Fitting a minibinder to a Tox-MPTase3 domain

How should a small protein meet a surface where positive charges, neutral polar groups and oily side chains lie close together? Covering oily groups is generally favorable, but taking water away from a charged or polar group is costly unless a partner replaces it. This mainly helical site, on a Tox-MPTase3 domain-containing protein from Alphaproteobacteria, poses that problem to a 68-residue minibinder.

Target sequence: MIISAADQTRYPRFTRYVRRSLPSIANIASMRRAFRRYAQMNSTTLRRALAWGNQPTLNITAIASPAGSFINGEFTPNSSSNEIRLNEILVTAYENGTPAHLAFTRNAAGQRMPRVGVTILHELVHWGDDQDGVDYPGEEGELFEQAVYGRNTEG

Starting binder: MKYTEQDLKMAKVLALYLSEDEEEGIEDYETIKELMKKGELTFKDFYEGARETLGIDITESTLSELAQ

The predicted pose of the binder on its target:
Amino acid sequence: MIISAADQTRYPRFTRYVRRSLPSIANIASMRRAFRRYAQMNSTTLRRALAWGNQPTLNITAIASPAGSFINGEFTPNSSSNEIRLNEILVTAYENGTPAHLAFTRNAAGQRMPRVGVTILHELVHWGDDQDGVDYPGEEGELFEQAVYGRNTEG
Amino acid sequence: MKYTEQDLKMAKVLALYLSEDEEEGIEDYETIKELMKKGELTFKDFYEGARETLGIDITESTLSELAQ
């Protein structure tokens, strides 16, 4: 994954998470199966996409939302297929460790995890699925979350 | 990057903890072990990735005890 030099300076804890910790999940067979099923990504593609320095780019920005609804992240096929947009409010909350409801979410077992991590993987499902031009039935990011976390974690 | 024998033992316990069965956990551990020997992965990064991405609650202290 690619983070701009400006965002690396602004978000050093988030940058370390993306560079060091997040790529390791490709070593977990259940994660590889979930990305294969919902994102059409084989293990090689998953490892390459998560590896530091490869596309997609994580674009940390304000995300416009209609009628005041909150959007965690966004993937736009065709026009911006090399980036995942992350809501800067979530990334800032992760960086600061507060407020807790923006920094963290919970799986079905009640275990706490970073909301930005869930959002990145959710949008990576959309990025991978865009490769074949065929939409998975329903929301593939939500189906991924149910398979991995046991619930849809709001997004 | 350096690794210890204890780091390898803890990585094995964690891979088995995350797996659906023993065979899958051992296969994942063999890949993790190779990456650690090459200096491409640390136990710390693997543990933090699992904890912060999947929300596991097992502690490093518990992994160390099970690895004894």
């Amino acid at each position: 994954m690619i983070i701009s030099a400006a965002d690396q300076t602004r978000y050093p804890r988030f940058t370390r998470y993306v560079r060091r910790s997040l790529p390791s999940i490709a070593n977990i067979a259940s994660m590889r199966r979930a990305f294969r099923r919902y994102a059409q990504m084989n293990s090689t593609t998953l490892r390459r996409a998560l590896a530091w320095g490869n596309q997609p780019t994580l674009n940390i920005t304000a995300i416009a939302s209609p009628a005041g609804s909150f959007i965690n992240g966004e993937f736009t096929p065709n026009s911006s297929s090399n980036e995942i947009r992350l809501n800067e409010i979530l990334v800032t909350a992760y960086e600061n460790g507060t407020p807790a409801h923006l920094a963290f979410t919970r799986n079905a077992a009640g275990q706490r995890m970073p909301r930005v991590g869930v959002t990145i993987l959710h949008e990576l499902v959309h990025w991978g699925d865009d490769q074949d031009g065929v939409d998975y039935p329903g929301e593939e990011g939500e189906l991924f979350e149910q398979a991995v976390y046991g619930r849809n974690t709001e997004g | 990057m350096k690794y210890t024998e204890q780091d390898l033992k803890m990585a094995k316990v964690l891979a088995l903890y995350l797996s659906e069965d023993e065979e899958e956990g051992i296969e994942d551990y063999e890949t993790i072990k190779e990456l650690m020997k090459k200096g491409e992965l640390t136990f710390k990064d693997f543990y933090e990735g699992a904890r912060e991405t999947l929300g596991i609650d097992i502690t490093e202290s518990t992994l160390s005890e099970l690895a004894q």

All structures and binding effects here are computed, not measured. Each trial alters the template, meaning the best design so far, and is compared with it. Changes carry forward only when the template is replaced.

Trial 1. What does I56E do to binding? The binder's Ile56 lies in a loop and only grazes target Gln111.

Prediction: Greatly reduced binding. The variant has no reliable bound position. So faint a contact does not explain the loss, though isoleucine may support the binder's own fold in a way that charged glutamate cannot.

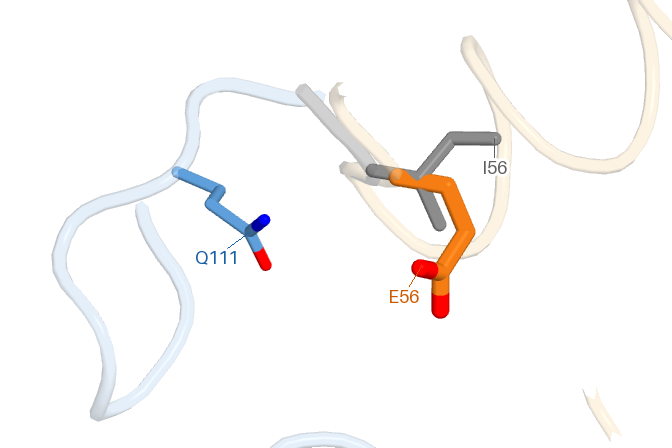
I56E near target Gln111, with the old side chain in gray, the new one in orange and the target's residues in blue. Each close-up shows one of several predicted models, with close polar atoms joined by dashes; the discussion ignores those that don't recur across predictions.

Trial 2. Does D28W/I56S strengthen or weaken the complex? Asp28, in binder helix 2, rests against target Ile28 and Ala29, hydrogen-bonds to the Ala29 backbone and forms a salt bridge with Arg32. Binder Ile56 brushes target Gln111.

Prediction: Weakens it sharply. No dependable arrangement emerges. Tryptophan cannot reproduce aspartate's charge pairing, and serine removes hydrophobic bulk from the loop, so either could be responsible.

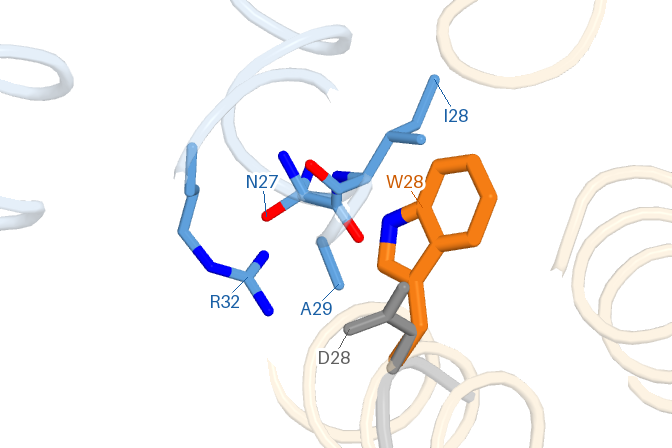
D28W, with the variant overlaid on the template's pose, beside target Asn27, Ile28, Ala29 and Arg32.

Trial 3. Is there any binding penalty from G49Y/E52K? In binder helix 3, Gly49 lightly touches target Ser21, Ser24 and Ile25, while Glu52 lies against target Tyr17 and Pro114.

Prediction: Yes, a heavy one. The binder cannot be placed with confidence. A tyrosine ring may not fit where glycine lets the helices approach, but the charge reversal could also contribute.

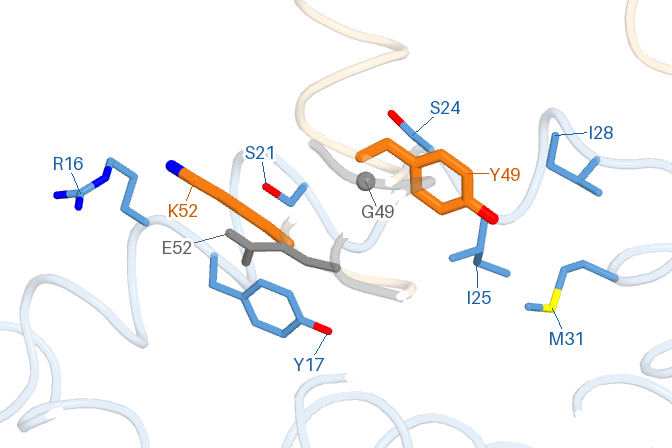
G49Y/E52K, with target residues including Tyr17, Ser21, Ser24 and Ile25.

Trial 4. Does E24T/D28L reduce binding? Both acids in binder helix 2 touch target Ala29, with Glu24 pairing with target Arg33 and Asp28 with target Arg32.

Prediction: Yes, severely. No convincing complex forms in the model. Removing the negative charges that face these neighboring arginines probably loosens the helix's hold.

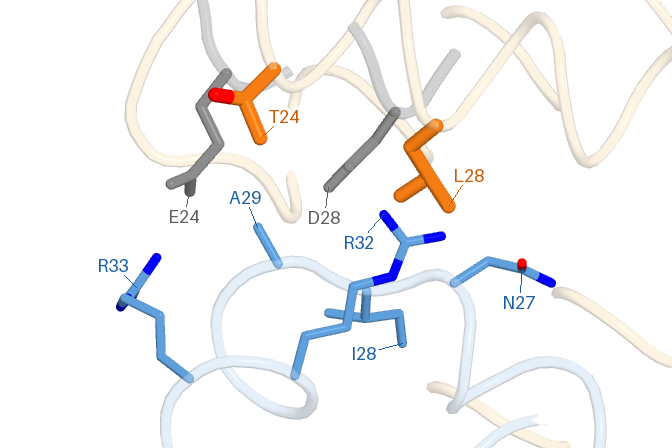
E24T/D28L opposite target Asn27, Ile28, Ala29, Arg32 and Arg33.

Trial 5. Does D45E/E48R leave binding unchanged? In binder helix 3, Asp45 forms salt bridges with target Arg16 and Arg20 and a backbone hydrogen bond with Ser24. Binder Glu48 also pairs with Arg16.

Prediction: No, binding falls steeply. The salt bridges vanish: Glu45 only skims target Arg20, Ser21 and Ser24, and Arg48 leans on Ser21. A longer acid and an added positive charge may together spoil the match to the target's arginines.

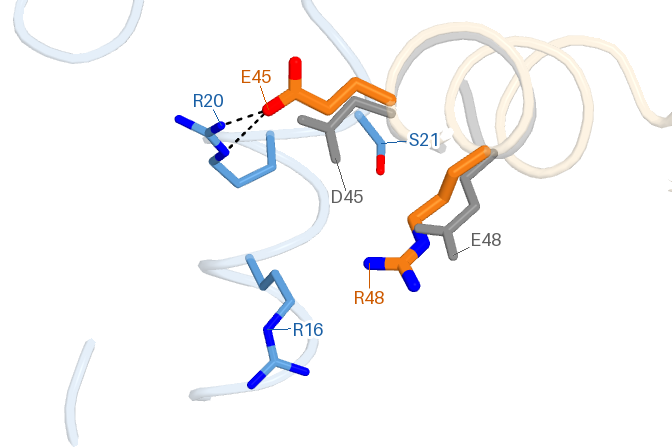
D45E/E48R with target Arg16, Arg20 and Ser21.

Trial 6. How does E20D/T53I affect binding? Glu20, in a binder loop, pairs with target Arg33. Thr53, in binder helix 3, hydrogen-bonds to target Tyr17 and touches Ile25.

Prediction: Much reduced binding. Asp20 keeps the salt bridge. Ile53 contacts target Tyr17, Leu22 and Ile25 and makes a backbone hydrogen bond with Tyr149, but the hydrogen bond to Tyr17 goes, as does that between binder Asp45 and target Ser24. The bulkier isoleucine may displace the helix, although neither change is tested alone.

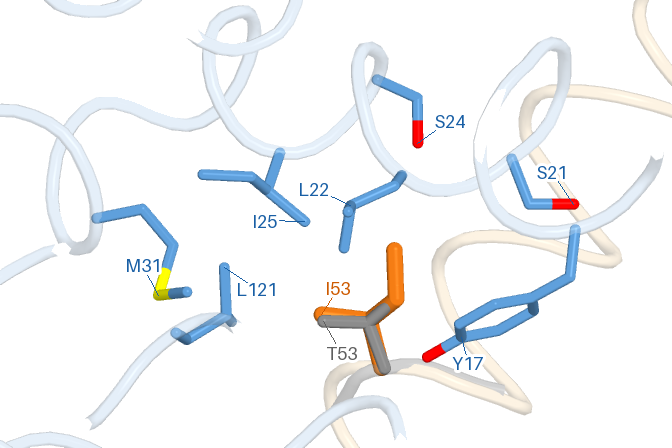
T53I among target residues including Tyr17, Leu22 and Ile25.

Trial 7. Does K44Q/E52L strengthen or weaken the complex? In binder helix 3, Lys44 has no lasting target contact, and Glu52 sits against target Tyr17 and Pro114.

Prediction: Strengthens it, and the variant becomes the template. Gln44 stays free of the target, while Leu52 covers Tyr17 and Pro114. Binder Thr53 now reaches target Leu121, and binder Glu48 loses its bridge to Arg16. Leucine plausibly suits the tyrosine and proline rings better than a carboxylate does, though removing lysine's charge could also help near an arginine-rich surface.

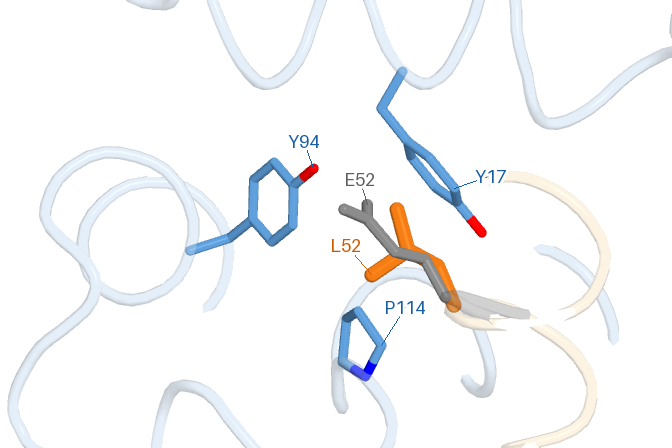
E52L beside target Tyr17, Tyr94 and Pro114.

Trial 8. Does T31D/L54Y carry a binding penalty? Thr31, in binder helix 2, grazes target Asn27 and Arg47. Leu54, in helix 3, rests on target Met31 and has a backbone hydrogen bond with Asn107.

Prediction: Yes, a large one. Asp31 finds no steady partner. Tyr54 touches target Ile28, Met31 and Val148 and hydrogen-bonds to Ser30, but binder Asp28 loses its hold on target Ile28 and the Ala29 backbone. The larger ring may gain its contacts at the expense of more valuable ones.

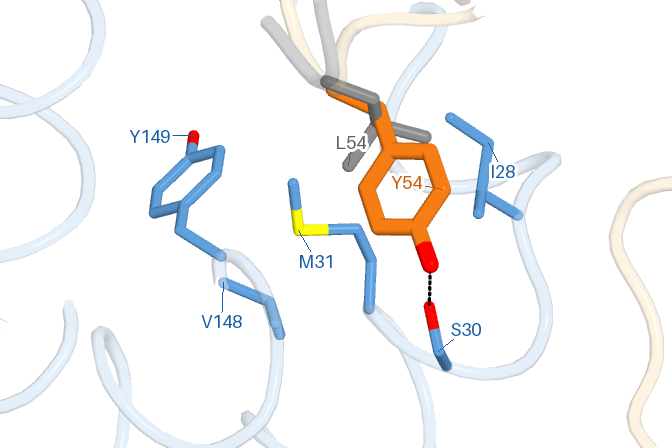
L54Y with target Ile28, Ser30, Met31, Val148 and Tyr149.

Trial 9. Does D28Y reduce binding? Binder Asp28 engages target Ile28, the Ala29 backbone and Arg32.

Prediction: Yes, drastically. The binder's placement becomes uncertain, and this time position 28 is tested alone. A small carboxylate can both accept a backbone hydrogen bond and pair with arginine, a combination that bulky, neutral tyrosine presumably cannot replace.

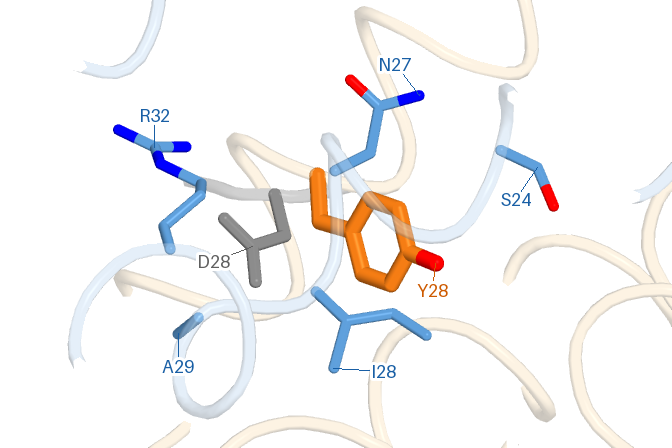
D28Y near target Ser24, Asn27, Ile28, Ala29 and Arg32.

Trial 10. Does D45E by itself leave binding unchanged? In this template, binder Asp45 lies against target Arg20 in a salt bridge and has a backbone hydrogen bond with Ser24.

Prediction: No, binding goes down. Glu45 keeps Arg20 but loses the Ser24 bond. Binder Phe46 leaves target Ile28, while binder Glu48 gains a hydrogen bond to target Ser21. Since the charge is the same, the extra length is the likely problem.

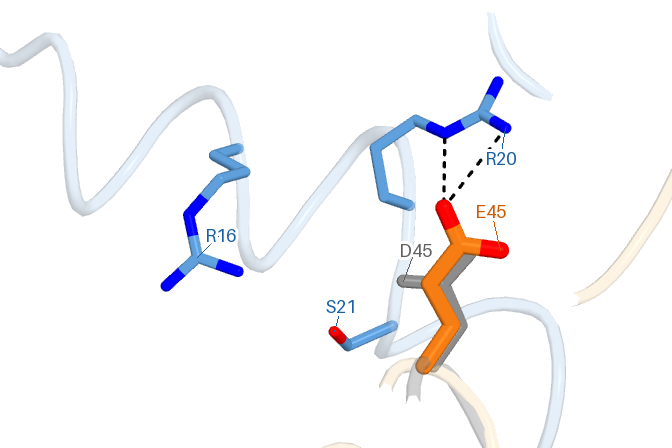
D45E beside target Arg16, Arg20 and Ser21.

Trial 11. What is the binding consequence of L18I/L52K? Leu18, in binder helix 1, touches target Ile28, and binder Leu52 covers target Tyr17 and Pro114.

Prediction: Reduced binding. Both new residues keep those contacts, and Lys52 adds a hydrogen bond to target Tyr94. That bond may not repay the cost of placing a charge against the rings, though isoleucine's different branching could matter too.

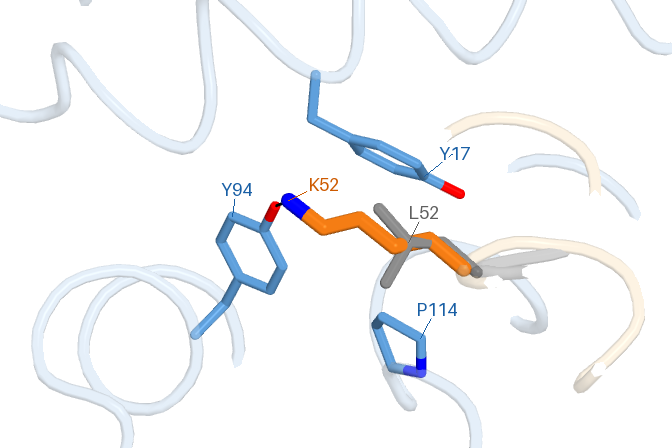
L52K with target Tyr17, Tyr94 and Pro114.

Trial 12. Does L18M/G55P strengthen or weaken the complex? Binder Leu18 meets target Ile28, while Gly55, in the loop after helix 3, makes a backbone hydrogen bond with target Gln111.

Prediction: Weakens it greatly. Met18 still meets Ile28, but Pro55 only brushes target Ala109 and Gln111. Contacts shift elsewhere, and binder Arg51 comes close to the similarly charged target Arg112. Proline's restricted backbone may reshape the turn and unsettle the fit.

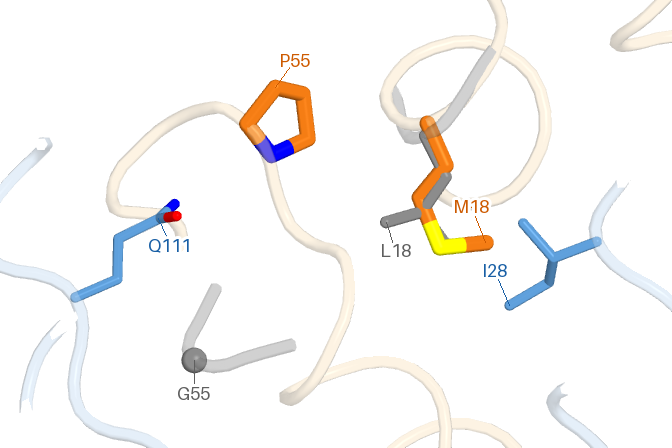
L18M/G55P near target Ile28 and Gln111, with the old binder overlaid on the new pose.

Trial 13. Is there any binding penalty from E24M/D28I? Binder Glu24 and Asp28 flank target Ala29 and pair with Arg33 and Arg32, respectively.

Prediction: Yes, a severe one. No trustworthy bound structure results. As in trial 4, uncharged side chains appear to be poor substitutes for these acids.

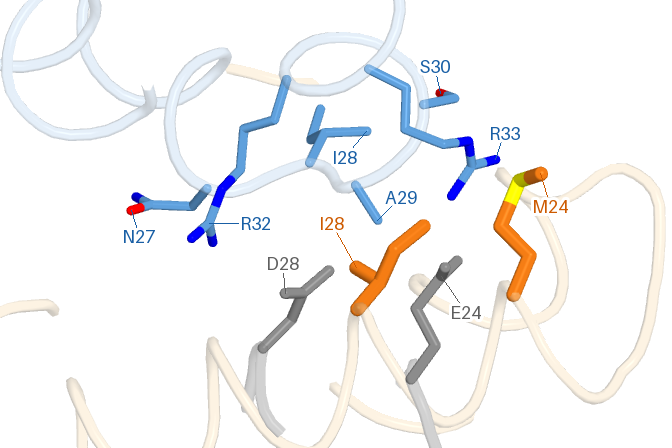
E24M/D28I with target residues including Ala29, Arg32 and Arg33.

Trial 14. Does E20M/D45M reduce binding? Binder Glu20 forms a salt bridge with target Arg33, and binder Asp45 with target Arg20.

Prediction: Yes, by a wide margin. The model cannot settle on where the binder sits. Methionine can make neither salt bridge, which probably loosens separate parts of the interface at once.

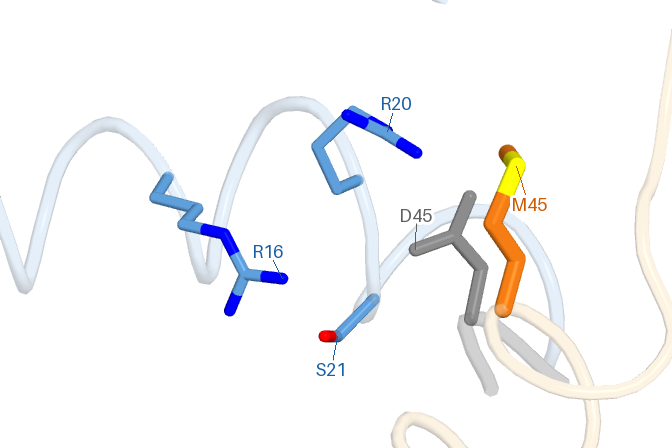
D45M near target Arg16, Arg20 and Ser21.

Trial 15. Does I32T/L35Q leave binding unchanged? In binder helix 2, Ile32 presses against target Asn27, which Leu35 just reaches.

Prediction: No, binding goes up, and both changes join the template. Thr32 and Gln35 each hydrogen-bond to Asn27. Binder Asp28 and Leu41 gain contact with target Asn27 and Ser24, respectively, while binder Phe46 leaves target Ile28. The asparagine amide seems better served by polar partners than by hydrocarbon.

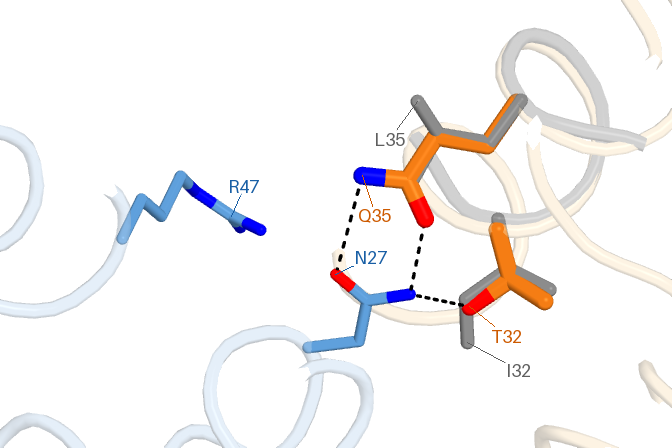
I32T/L35Q with target Asn27 and Arg47.

Trial 16. What does I58K do to binding? Ile58, in a binder loop, makes no persistent contact with the target.

Prediction: Essentially unaltered binding, so the template stays. Lys58 also finds no partner, which may explain the tolerance. Elsewhere, binder Leu52 trades target Tyr17 for Gly117 and Val118, and binder Thr53 loses its hydrogen bond to Tyr17, with no evident net cost.

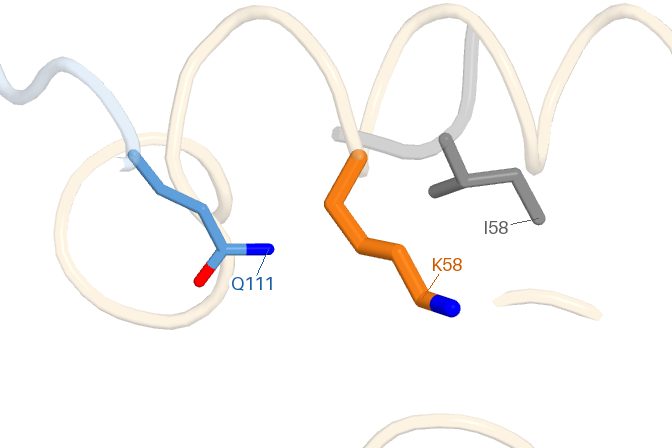
I58K and target Gln111, with the old binder overlaid on the new pose.

Trial 17. Does D28V/Q35V strengthen or weaken the complex? Binder Asp28 contacts target Asn27, Ile28, Ala29 and Arg32, and binder Gln35 hydrogen-bonds to Asn27.

Prediction: Weakens it considerably. Val28 retains only target Ile28, Val35 loses touch, and binder Thr32 no longer bonds to Asn27. Binder Glu27 picks up target Arg32 and binder Thr31 meets Asn27, but these apparently cannot make up for the lost polar network.

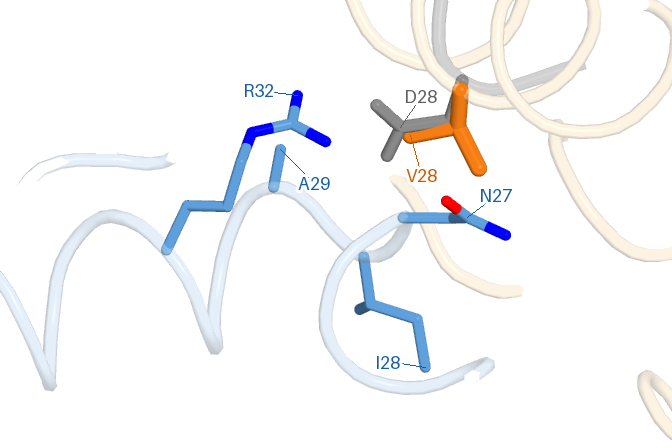
D28V beside target Asn27, Ile28, Ala29 and Arg32.

Trial 18. Does E48H carry a binding penalty? Glu48, in binder helix 3, now only grazes target Ser21.

Prediction: None; it brings a gain, and the variant becomes the template. His48 touches Ser21 just as lightly, so its contacts do not explain the improvement.

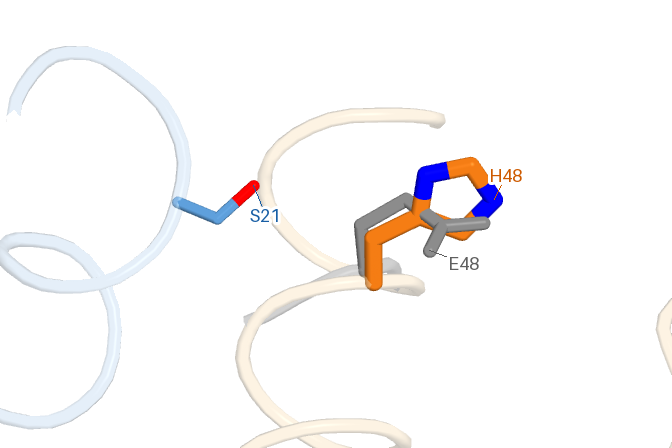
E48H near target Ser21.

The best design overall carries I32T/L35Q/K44Q/E48H/E52L. It is predicted to bind far better than the starting binder, and its interface is modelled with confidence.

Final binder: MKYTEQDLKMAKVLALYLSEDEEEGIEDYETTKEQMKKGELTFQDFYHGARLTLGIDITESTLSELAQ

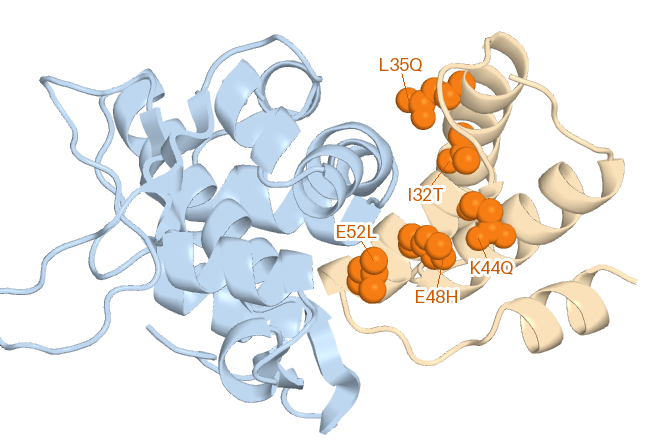
The final complex, with the target in pale blue, the binder in pale orange and the side chains that differ from the start as orange spheres.

What does this target want from a binder? The predictions favor acids facing its arginines: binder Glu20 and Glu24 at target Arg33, Asp28 at target Arg32 and the Ala29 backbone, and Asp45 at target Arg20. The evidence is clearest for Asp28, where every variant fares far worse, and Asp45, where even glutamate falls short.

Around these acids, the predictions favor matching the local chemistry. Polar Thr32 and Gln35 on the binder serve target Asn27, while binder Leu18, Leu52 and Leu54 cover the target's Ile28, its Tyr17 and Pro114, and its Met31, respectively. Compact Thr53 on the binder fits beside target Tyr17 and Ile25, and histidine is preferred to glutamate at binder position 48 for reasons that remain unclear.

The predictions argue against removing the paired acids or putting glutamate at binder position 56. More tentatively, because the changes come in pairs, they also discourage charge at 52, extra bulk at 49, 53 or 54, and proline at 55.